# Side-chain changes in a minibinder against an Id-2-related protein

The target is the DNA-binding protein inhibitor Id-2-related protein from Gammaproteobacteria.

Target sequence: MPFSSDHIDELNLLAMFDLSSAQEGLKVHQHSAAPEMVIAAERLHQKGLITQKDGGYLTSLGSETAEHAQRVLSVLTS

Starting binder sequence: GPKARKVILKAKKEGGKWFLDVFIVVDPEDFDEDYKEELKDAPPSLIQVDPDGIVSITMRWTLDDKESALEELEYYLEEFPDAIEEVKINLN

Predicted structure:
């Protein structure tokens, strides 16, 4: 299987970002959020896709990746 | 902690998502290196500087749930205890 559950968690988190507004960030709170989202945020940060371990803003690579993820989701849910 | 002229916080649920809207106004003498470090990765559009040098910072944070939105709200209340001008909570 090309996508693992870890990959799906990361794709879901990338899909939560609102790409229509540069003023929108995202935060994943360690104690209130689903544990898999906390870990996914750490992995996205480690990969250079978001600015902080708990979210923040998309980097340039993160924005491009999130655009692709959201396009895939849009096509698959149509 | 950071100094601000005013801080406006609005926690809201819209379209099935939870948000914290944050508006911060900072006098030019208070917009220091701590602010610049906190904002170094933020899109430049979040920061507006008027002709008098007064800085306005506009942010929206997407949160996973109501509890996360309240937790983020509490962070700003503790960070800016003397500058809070308005707090509005519509999380139902």
């Amino acid at each position: 299987m090309p996508f693992s559950s870890d990959h799906i968690d990361e794709l879901n988190l990338l899909a939560m970002f609102d790409l229509s507004s540069a003023q929108e960030g995202l935060k994943v709170h360690q104690h209130s959020a689903a544990p898999e989202m906390v870990i996914a945020a750490e992995r996205l940060h480690q990969k250079g896709l978001i600015t902080q371990k708990d979210g923040g803003y998309l980097t340039s690579l993160g924005s491009e990746t999130a655009e692709h993820a959201q396009r895939v989701l849009s096509v698959l849910t149509s | 902690g950071p100094k601000a002229r005013k801080v406006i916080l609005k926690a809201k649920k819209e379209g099935g998502k939870w948000f914290l809207d944050v508006f911060i106004v900072v006098d030019p003498e208070d917009f220091d290196e701590d602010y610049k470090e906190e904002l170094k990765d933020a899109p430049p559009s979040l920061i507006q500087v008027d002709p008098d040098g007064i800085v306005s910072i506009t942010m929206r944070w997407t949160l996973d749930d109501k509890e996360s939105a309240l937790e983020e709200l509490e962070y700003y209340l503790e960070e800016f205890p003397d500058a809070i001008e308005e707090v509005k909570i519509n999380l139902n």

All structures and outcomes here are computed predictions, untested by experiment.

## Round 1: D41->N

Binder loop residue D41 rests against the target's T51, and asparagine keeps its shape while removing its charge. The variant scores below the starting design, which remains the working design.

The prediction cannot place this variant reliably on the target, so there are no new contacts to interpret. The negative charge may matter, either to the interface or to the loop's own shape.

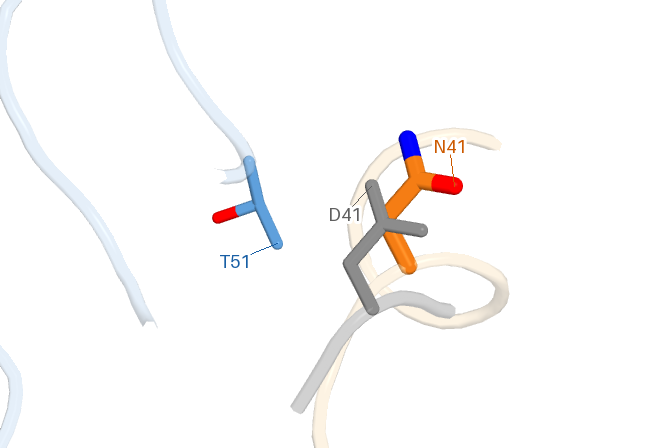
D41->N beside target T51, with the old side chain in gray, the new one in orange and the target in blue. These views use one predicted model apiece and draw its polar contacts as dashes; the text goes by what most predictions agree on, which may be fewer bonds.

## Round 2: W61->S

W61, on the binder's fourth strand, lies against target G25, L26, K27, G56 and Y57. Changing it to serine is expected to reduce affinity.

No dependable bound arrangement emerges. A small hydroxyl side chain probably cannot replace a ring system that spans two separate stretches of the target chain.

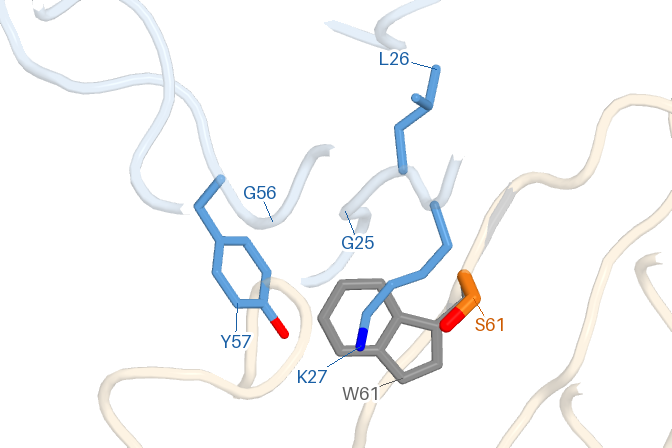
W61->S laid onto the earlier design's pose, with target G25, L26, K27, G56 and Y57.

## Round 3: D64->L

D64, in the binder loop after that strand, only grazes target M16, K27, V28, A33, A34 and M37. With leucine here, the variant comes out far ahead in the prediction and becomes the working design.

L64 nestles among target L13, M16, V28 and M37, and binder E72 gains close contact with target K27. The leucine's partners are all nonpolar, which suggests the reason: burying a carboxylate means stripping away its water at a high cost, whereas burying leucine is favorable.

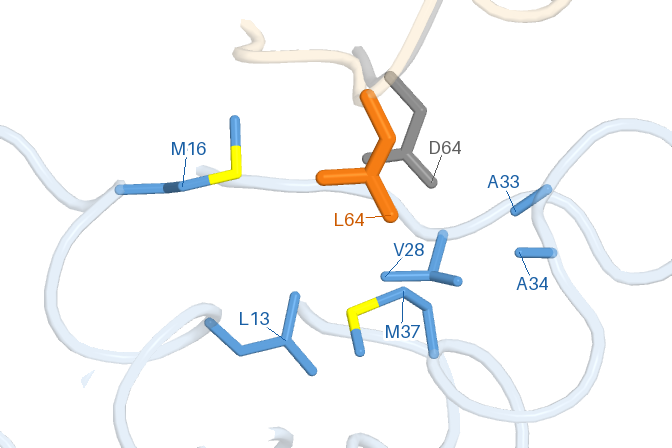
D64->L among target L13, M16, V28, A33, A34 and M37.

## Round 4: W61->F

Phenylalanine puts a smaller aromatic ring where binder W61 meets target G25 to K27, G56 and Y57. The calculation disfavors the change.

F61 still reaches target G25, K27 and Y57 but misses L26 and G56. Binder E72 also loses its contact and salt bridge with target K27. Aromatic character alone seems insufficient, and the breadth of tryptophan's double ring probably matters.

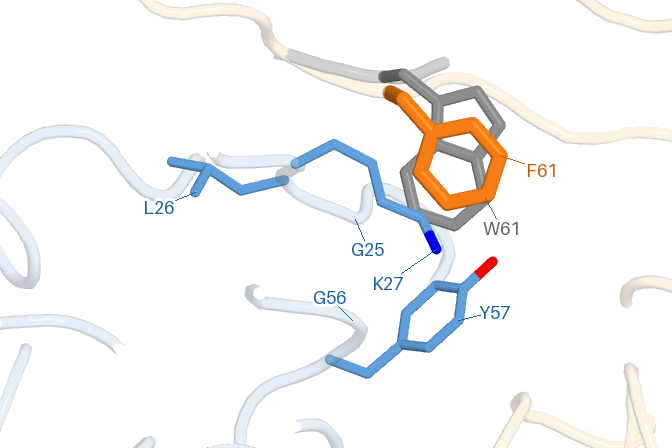
W61->F with target G25, L26, K27, G56 and Y57.

## Round 5: A42->V

Binder loop residue A42 sets its methyl group against target Y57. Valine, which adds two carbons, scores below the working design.

Although larger, V42 makes only marginal contact with that tyrosine. A side chain that branches next to the backbone may keep the loop from settling close to the ring.

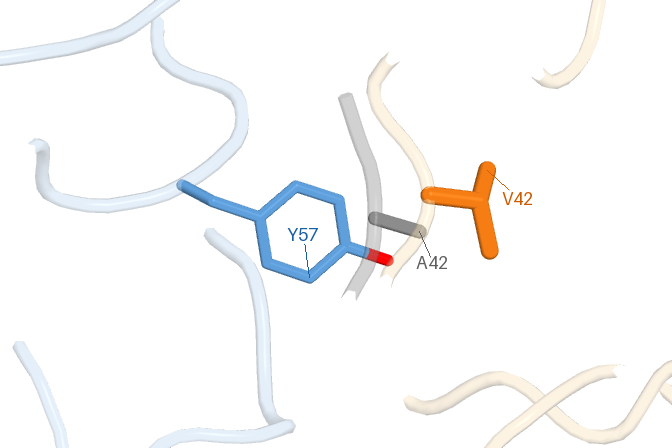
A42->V next to target Y57.

## Round 6: S45->T

S45, in a binder loop, forms a hydrogen bond with target Q23. Threonine in its place leaves predicted affinity about the same, and serine stays.

T45 also bonds to Q23, so the extra methyl group appears to be tolerated without adding anything useful.

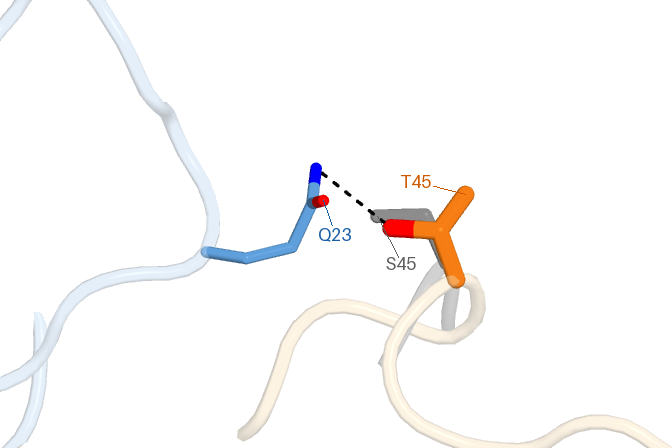
S45->T next to target Q23.

## Round 7: T62->Y

Binder T62, on the fourth strand, touches target L26 and pairs with target G25 and K27 through backbone hydrogen bonds. The tyrosine variant comes out roughly level in the prediction and is not carried forward.

Y62 preserves the pairing and contacts target M16, E24 and L26. However, binder K17 loses its hydrogen bond to the target's M16 backbone, and binder L64 loses contact with target L13. The gains and losses may cancel.

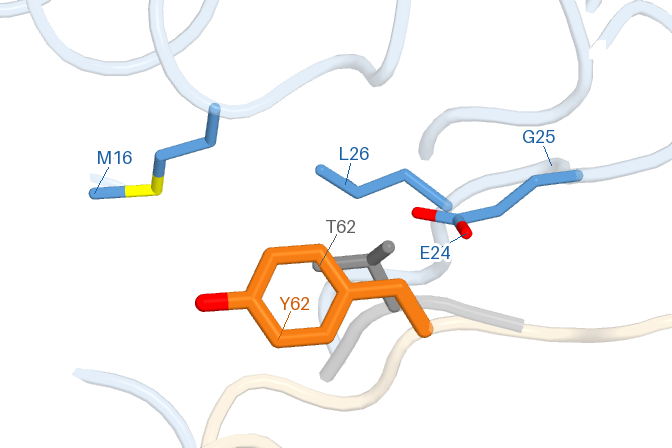
T62->Y with target M16, E24, G25 and L26.

## Round 8: E72->Y

E72, on the binder's second helix, lies against target K27 and H29, forming a salt bridge with the first and a hydrogen bond with the second. A change to tyrosine is expected to reduce affinity.

Y72 still touches K27 but makes neither polar interaction and leaves H29. A new hydrogen bond from binder S68 to target S32 apparently does not make up for the missing carboxylate.

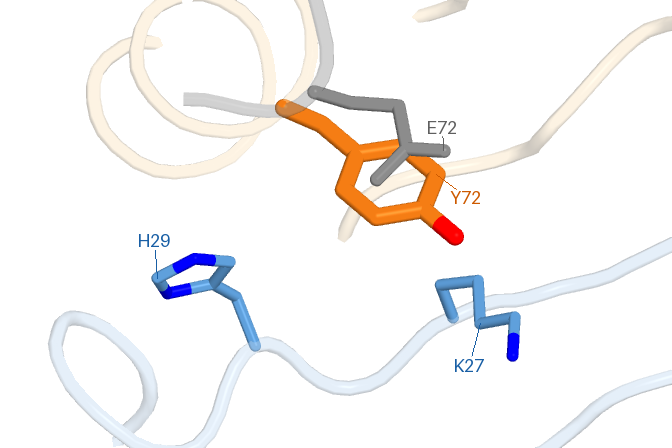
E72->Y with target K27 and H29.

## Round 9: E67->D

In the working design, E67 on the same helix only brushes target S32. Shortening it to aspartate scores about the same, so glutamate is retained.

D67 is equally peripheral. Little is probably at stake when the charge is conserved and the side chain hardly meets the target.

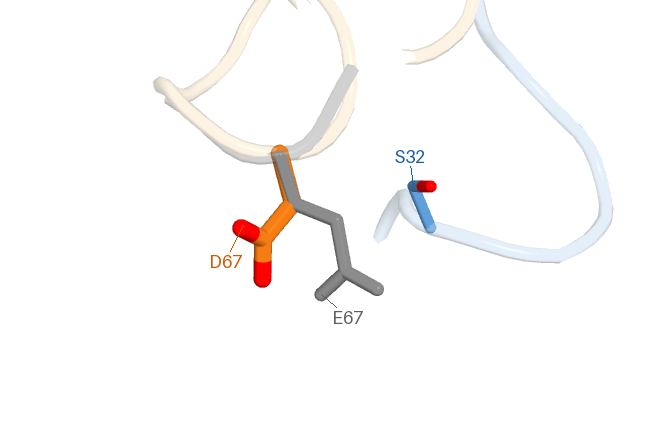
E67->D near target S32.

## Round 10: W61->H

Histidine offers a small, polar ring in place of binder W61, which covers target G25 to K27, G56 and Y57. The variant comes out behind in the prediction.

H61 merely skims target G25 and Y57. Binder R60 and T62 gain hydrogen bonds to the target backbone at Q23 and G25, respectively, while binder E72 loses its salt bridge. Serine, phenylalanine and histidine all fall short, suggesting that this surface needs the coverage of a full indole ring.

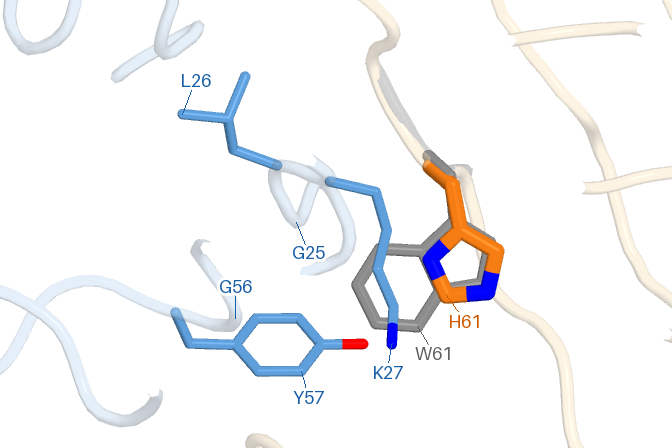
W61->H with target G25, L26, K27, G56 and Y57.

## Round 11: D65->V

Binder loop residue D65 makes only glancing contact with target S32 and A33. Changing it to valine is expected to enhance affinity, and V65 joins L64 in the working design.

V65 sits against target S32, and binder S68 now hydrogen-bonds to that serine, including through a backbone group. A compact, uncharged residue plausibly lets this part of the binder fit more closely to the target loop.

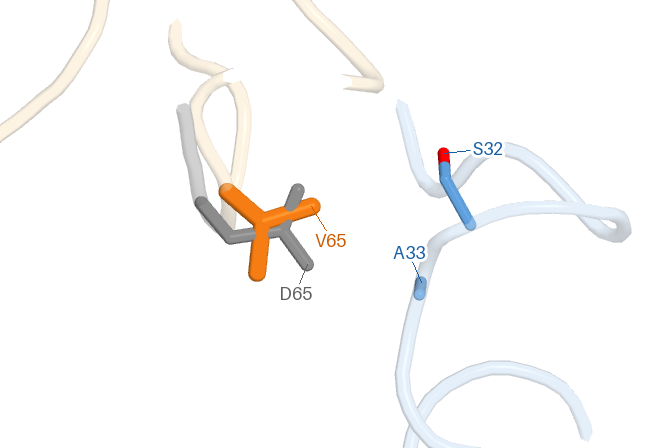
D65->V with target S32 and A33.

## Round 12: S45->L

Binder S45 is now linked to target Q23 by a backbone hydrogen bond. With leucine at this position, the design scores far below the working design.

L45 lacks that bond and has only faint contact with target S21, Q23 and E24. Binder D41 also parts from target T51, and binder A42 and L46 from target Y57. Since threonine is tolerated, the likely problem is that a bulkier, nonpolar side chain displaces the whole loop.

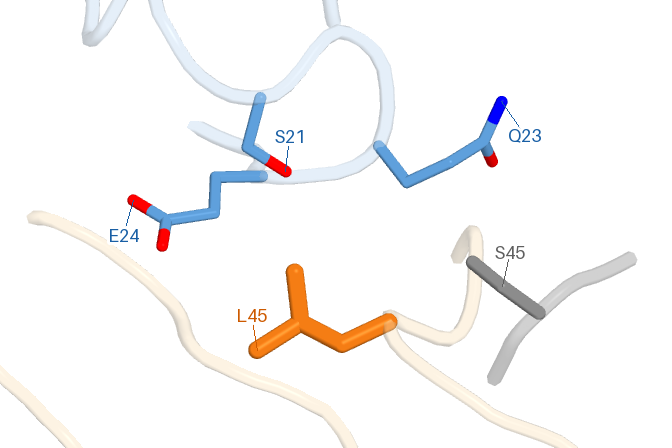
S45->L with the old binder laid onto the new pose, beside target S21, Q23 and E24.

## Round 13: S68->N

S68, on the binder's second helix, lies against target H29 and hydrogen-bonds to target S32. Its change to asparagine is strongly disfavored by the calculation.

N68 keeps the H29 contact but loses the bonds to S32, and binder V65 loses S32 as well. The longer amide probably cannot reproduce the geometry of serine's hydroxyl.

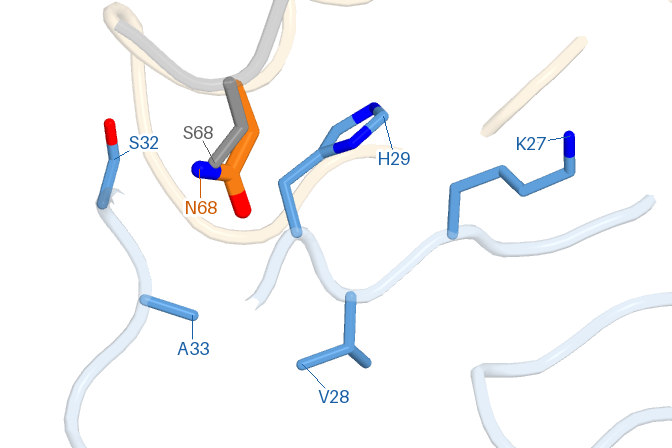
S68->N with target K27, V28, H29, S32 and A33.

## Round 14: V65->H

Binder V65, which rests on target S32, becomes histidine. The variant comes out behind in the prediction, so valine stays.

H65 contacts target A33 instead. Neither aspartate nor histidine sits firmly against S32, which suggests that valine's advantage lies in that fit.

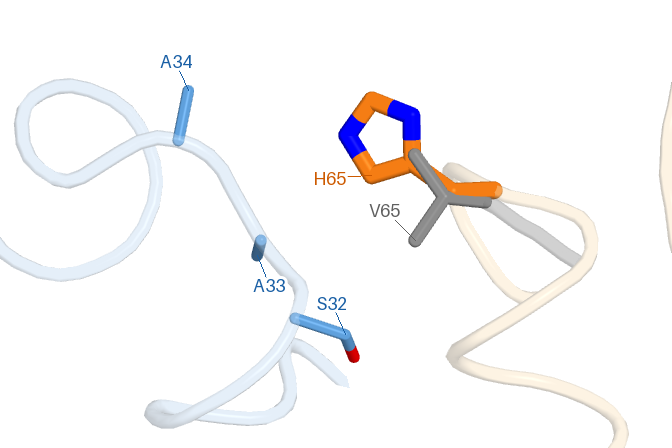
V65->H with target S32, A33 and A34.

## Round 15: T62->R

Arginine replaces binder T62, which touches target L26 and pairs with the backbone of target G25 and K27. The calculation favors this change, and R62 enters the working design.

The strand pairing survives. R62 gives up L26 to lie along target M16 and hydrogen-bond to its backbone, while binder K17 loses its own bond there and binder S68 loses its backbone bond with target S32. Tyrosine also reaches M16, without benefit, so arginine's advantage may come from adding a hydrogen bond to that contact.

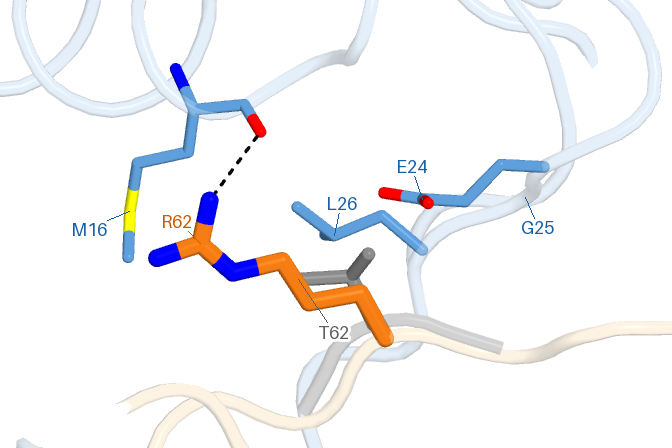
T62->R with target M16, E24, G25 and L26.

## Round 16: S68->T

Threonine adds a methyl group to binder S68, which still touches target H29 and bonds to target S32. The change is expected to reduce affinity sharply.

T68 keeps both interactions. Elsewhere, binder R62 trades its close contact with target M16 for one with E24, and binder E72 gains contact with target K27. These shifts do not readily explain so large a drop, though threonine's poorer fit in helices may contribute.

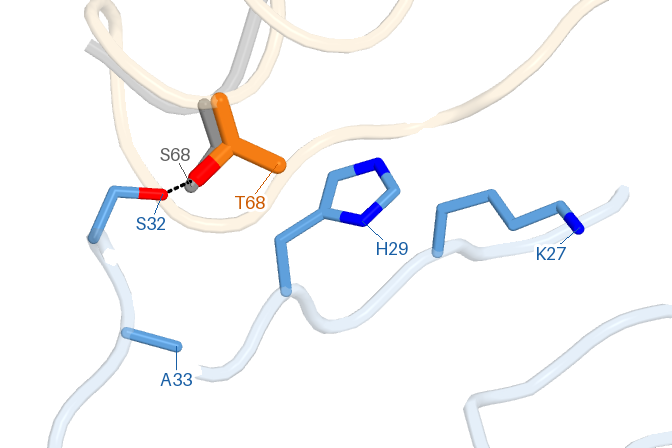
S68->T with target K27, H29, S32 and A33.

## Round 17: A42->I

Binder A42, in contact with target Y57, becomes isoleucine. The variant comes out far behind in the prediction.

I42 scarcely meets the tyrosine. Binder E71 loses its hydrogen bond to target S32, while binder R62 gains contact with target E24. As with valine, a branched side chain seems too bulky for the close approach that alanine allows.

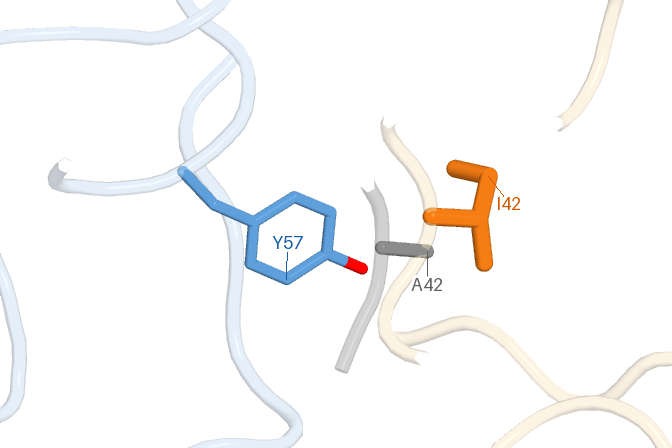
A42->I next to target Y57.

## Round 18: S68->H

Histidine places a ring where binder S68 meets target H29 and S32. It scores below the working design.

H68 contacts target H29, S32 and A33 and keeps a hydrogen bond to S32. Yet binder L64, V65 and E71 lose close contact with target L13, S32 and H29, respectively. The ring appears to gain its own contacts at its neighbors' expense.

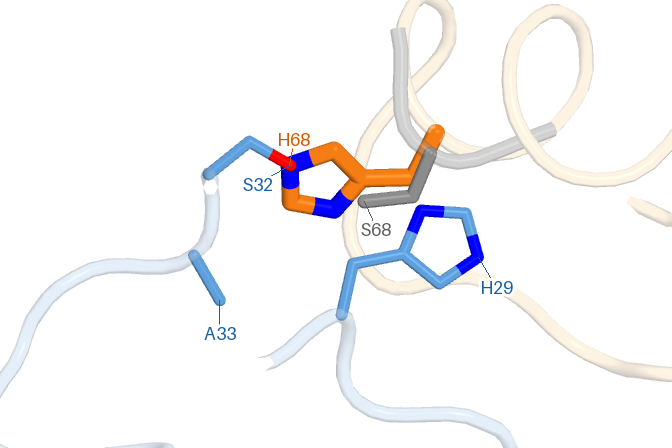
S68->H with target H29, S32 and A33.

## The final design: D64->L + D65->V + T62->R

The best design of the series is the one from round 15. It scores far above the start, and its interface is predicted with confidence.

Final binder sequence: GPKARKVILKAKKEGGKWFLDVFIVVDPEDFDEDYKEELKDAPPSLIQVDPDGIVSITMRWRLLVKESALEELEYYLEEFPDAIEEVKINLN

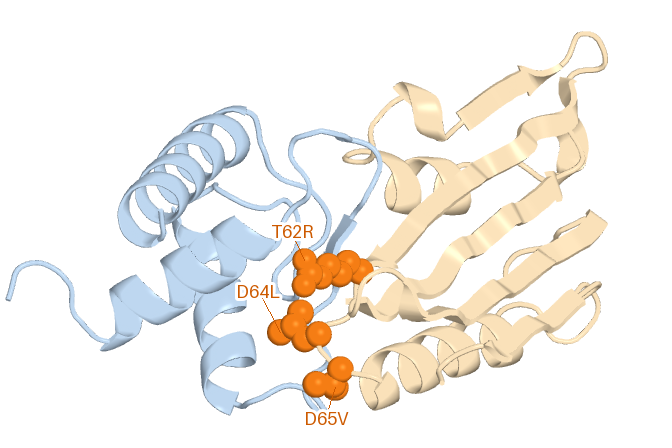
The whole final complex, with the target in pale blue, the binder in pale orange and the side chains that differ from the start as orange spheres.

## What this target wants from a binder

The predictions favor a binder strand that pairs with the backbone of target G25 and K27, with tryptophan at binder position 61 reaching across to target G56 and Y57. Beside it, they favor arginine at 62 to bond with the target's M16 backbone, leucine at 64 for the nonpolar patch of target L13, M16, V28 and M37, and a compact valine at 65 against target S32.

On the binder helix, serine at 68 and glutamate at 72 are preferred, and together with E71 they engage target H29 and S32. In the binder loop facing target T51, Y57 and Q23, the calculation favors aspartate at 41, alanine at 42 and a small hydroxyl residue at 45. Binder position 67 accepts either acidic residue.

The predictions argue against smaller side chains at binder position 61, aspartate at 64 or 65, histidine at 65, and loss of the carboxylate at 41 or 72. The heaviest predicted penalties come from enlarging the small residues at 42, 45 and 68, where more side chain does not mean a better fit.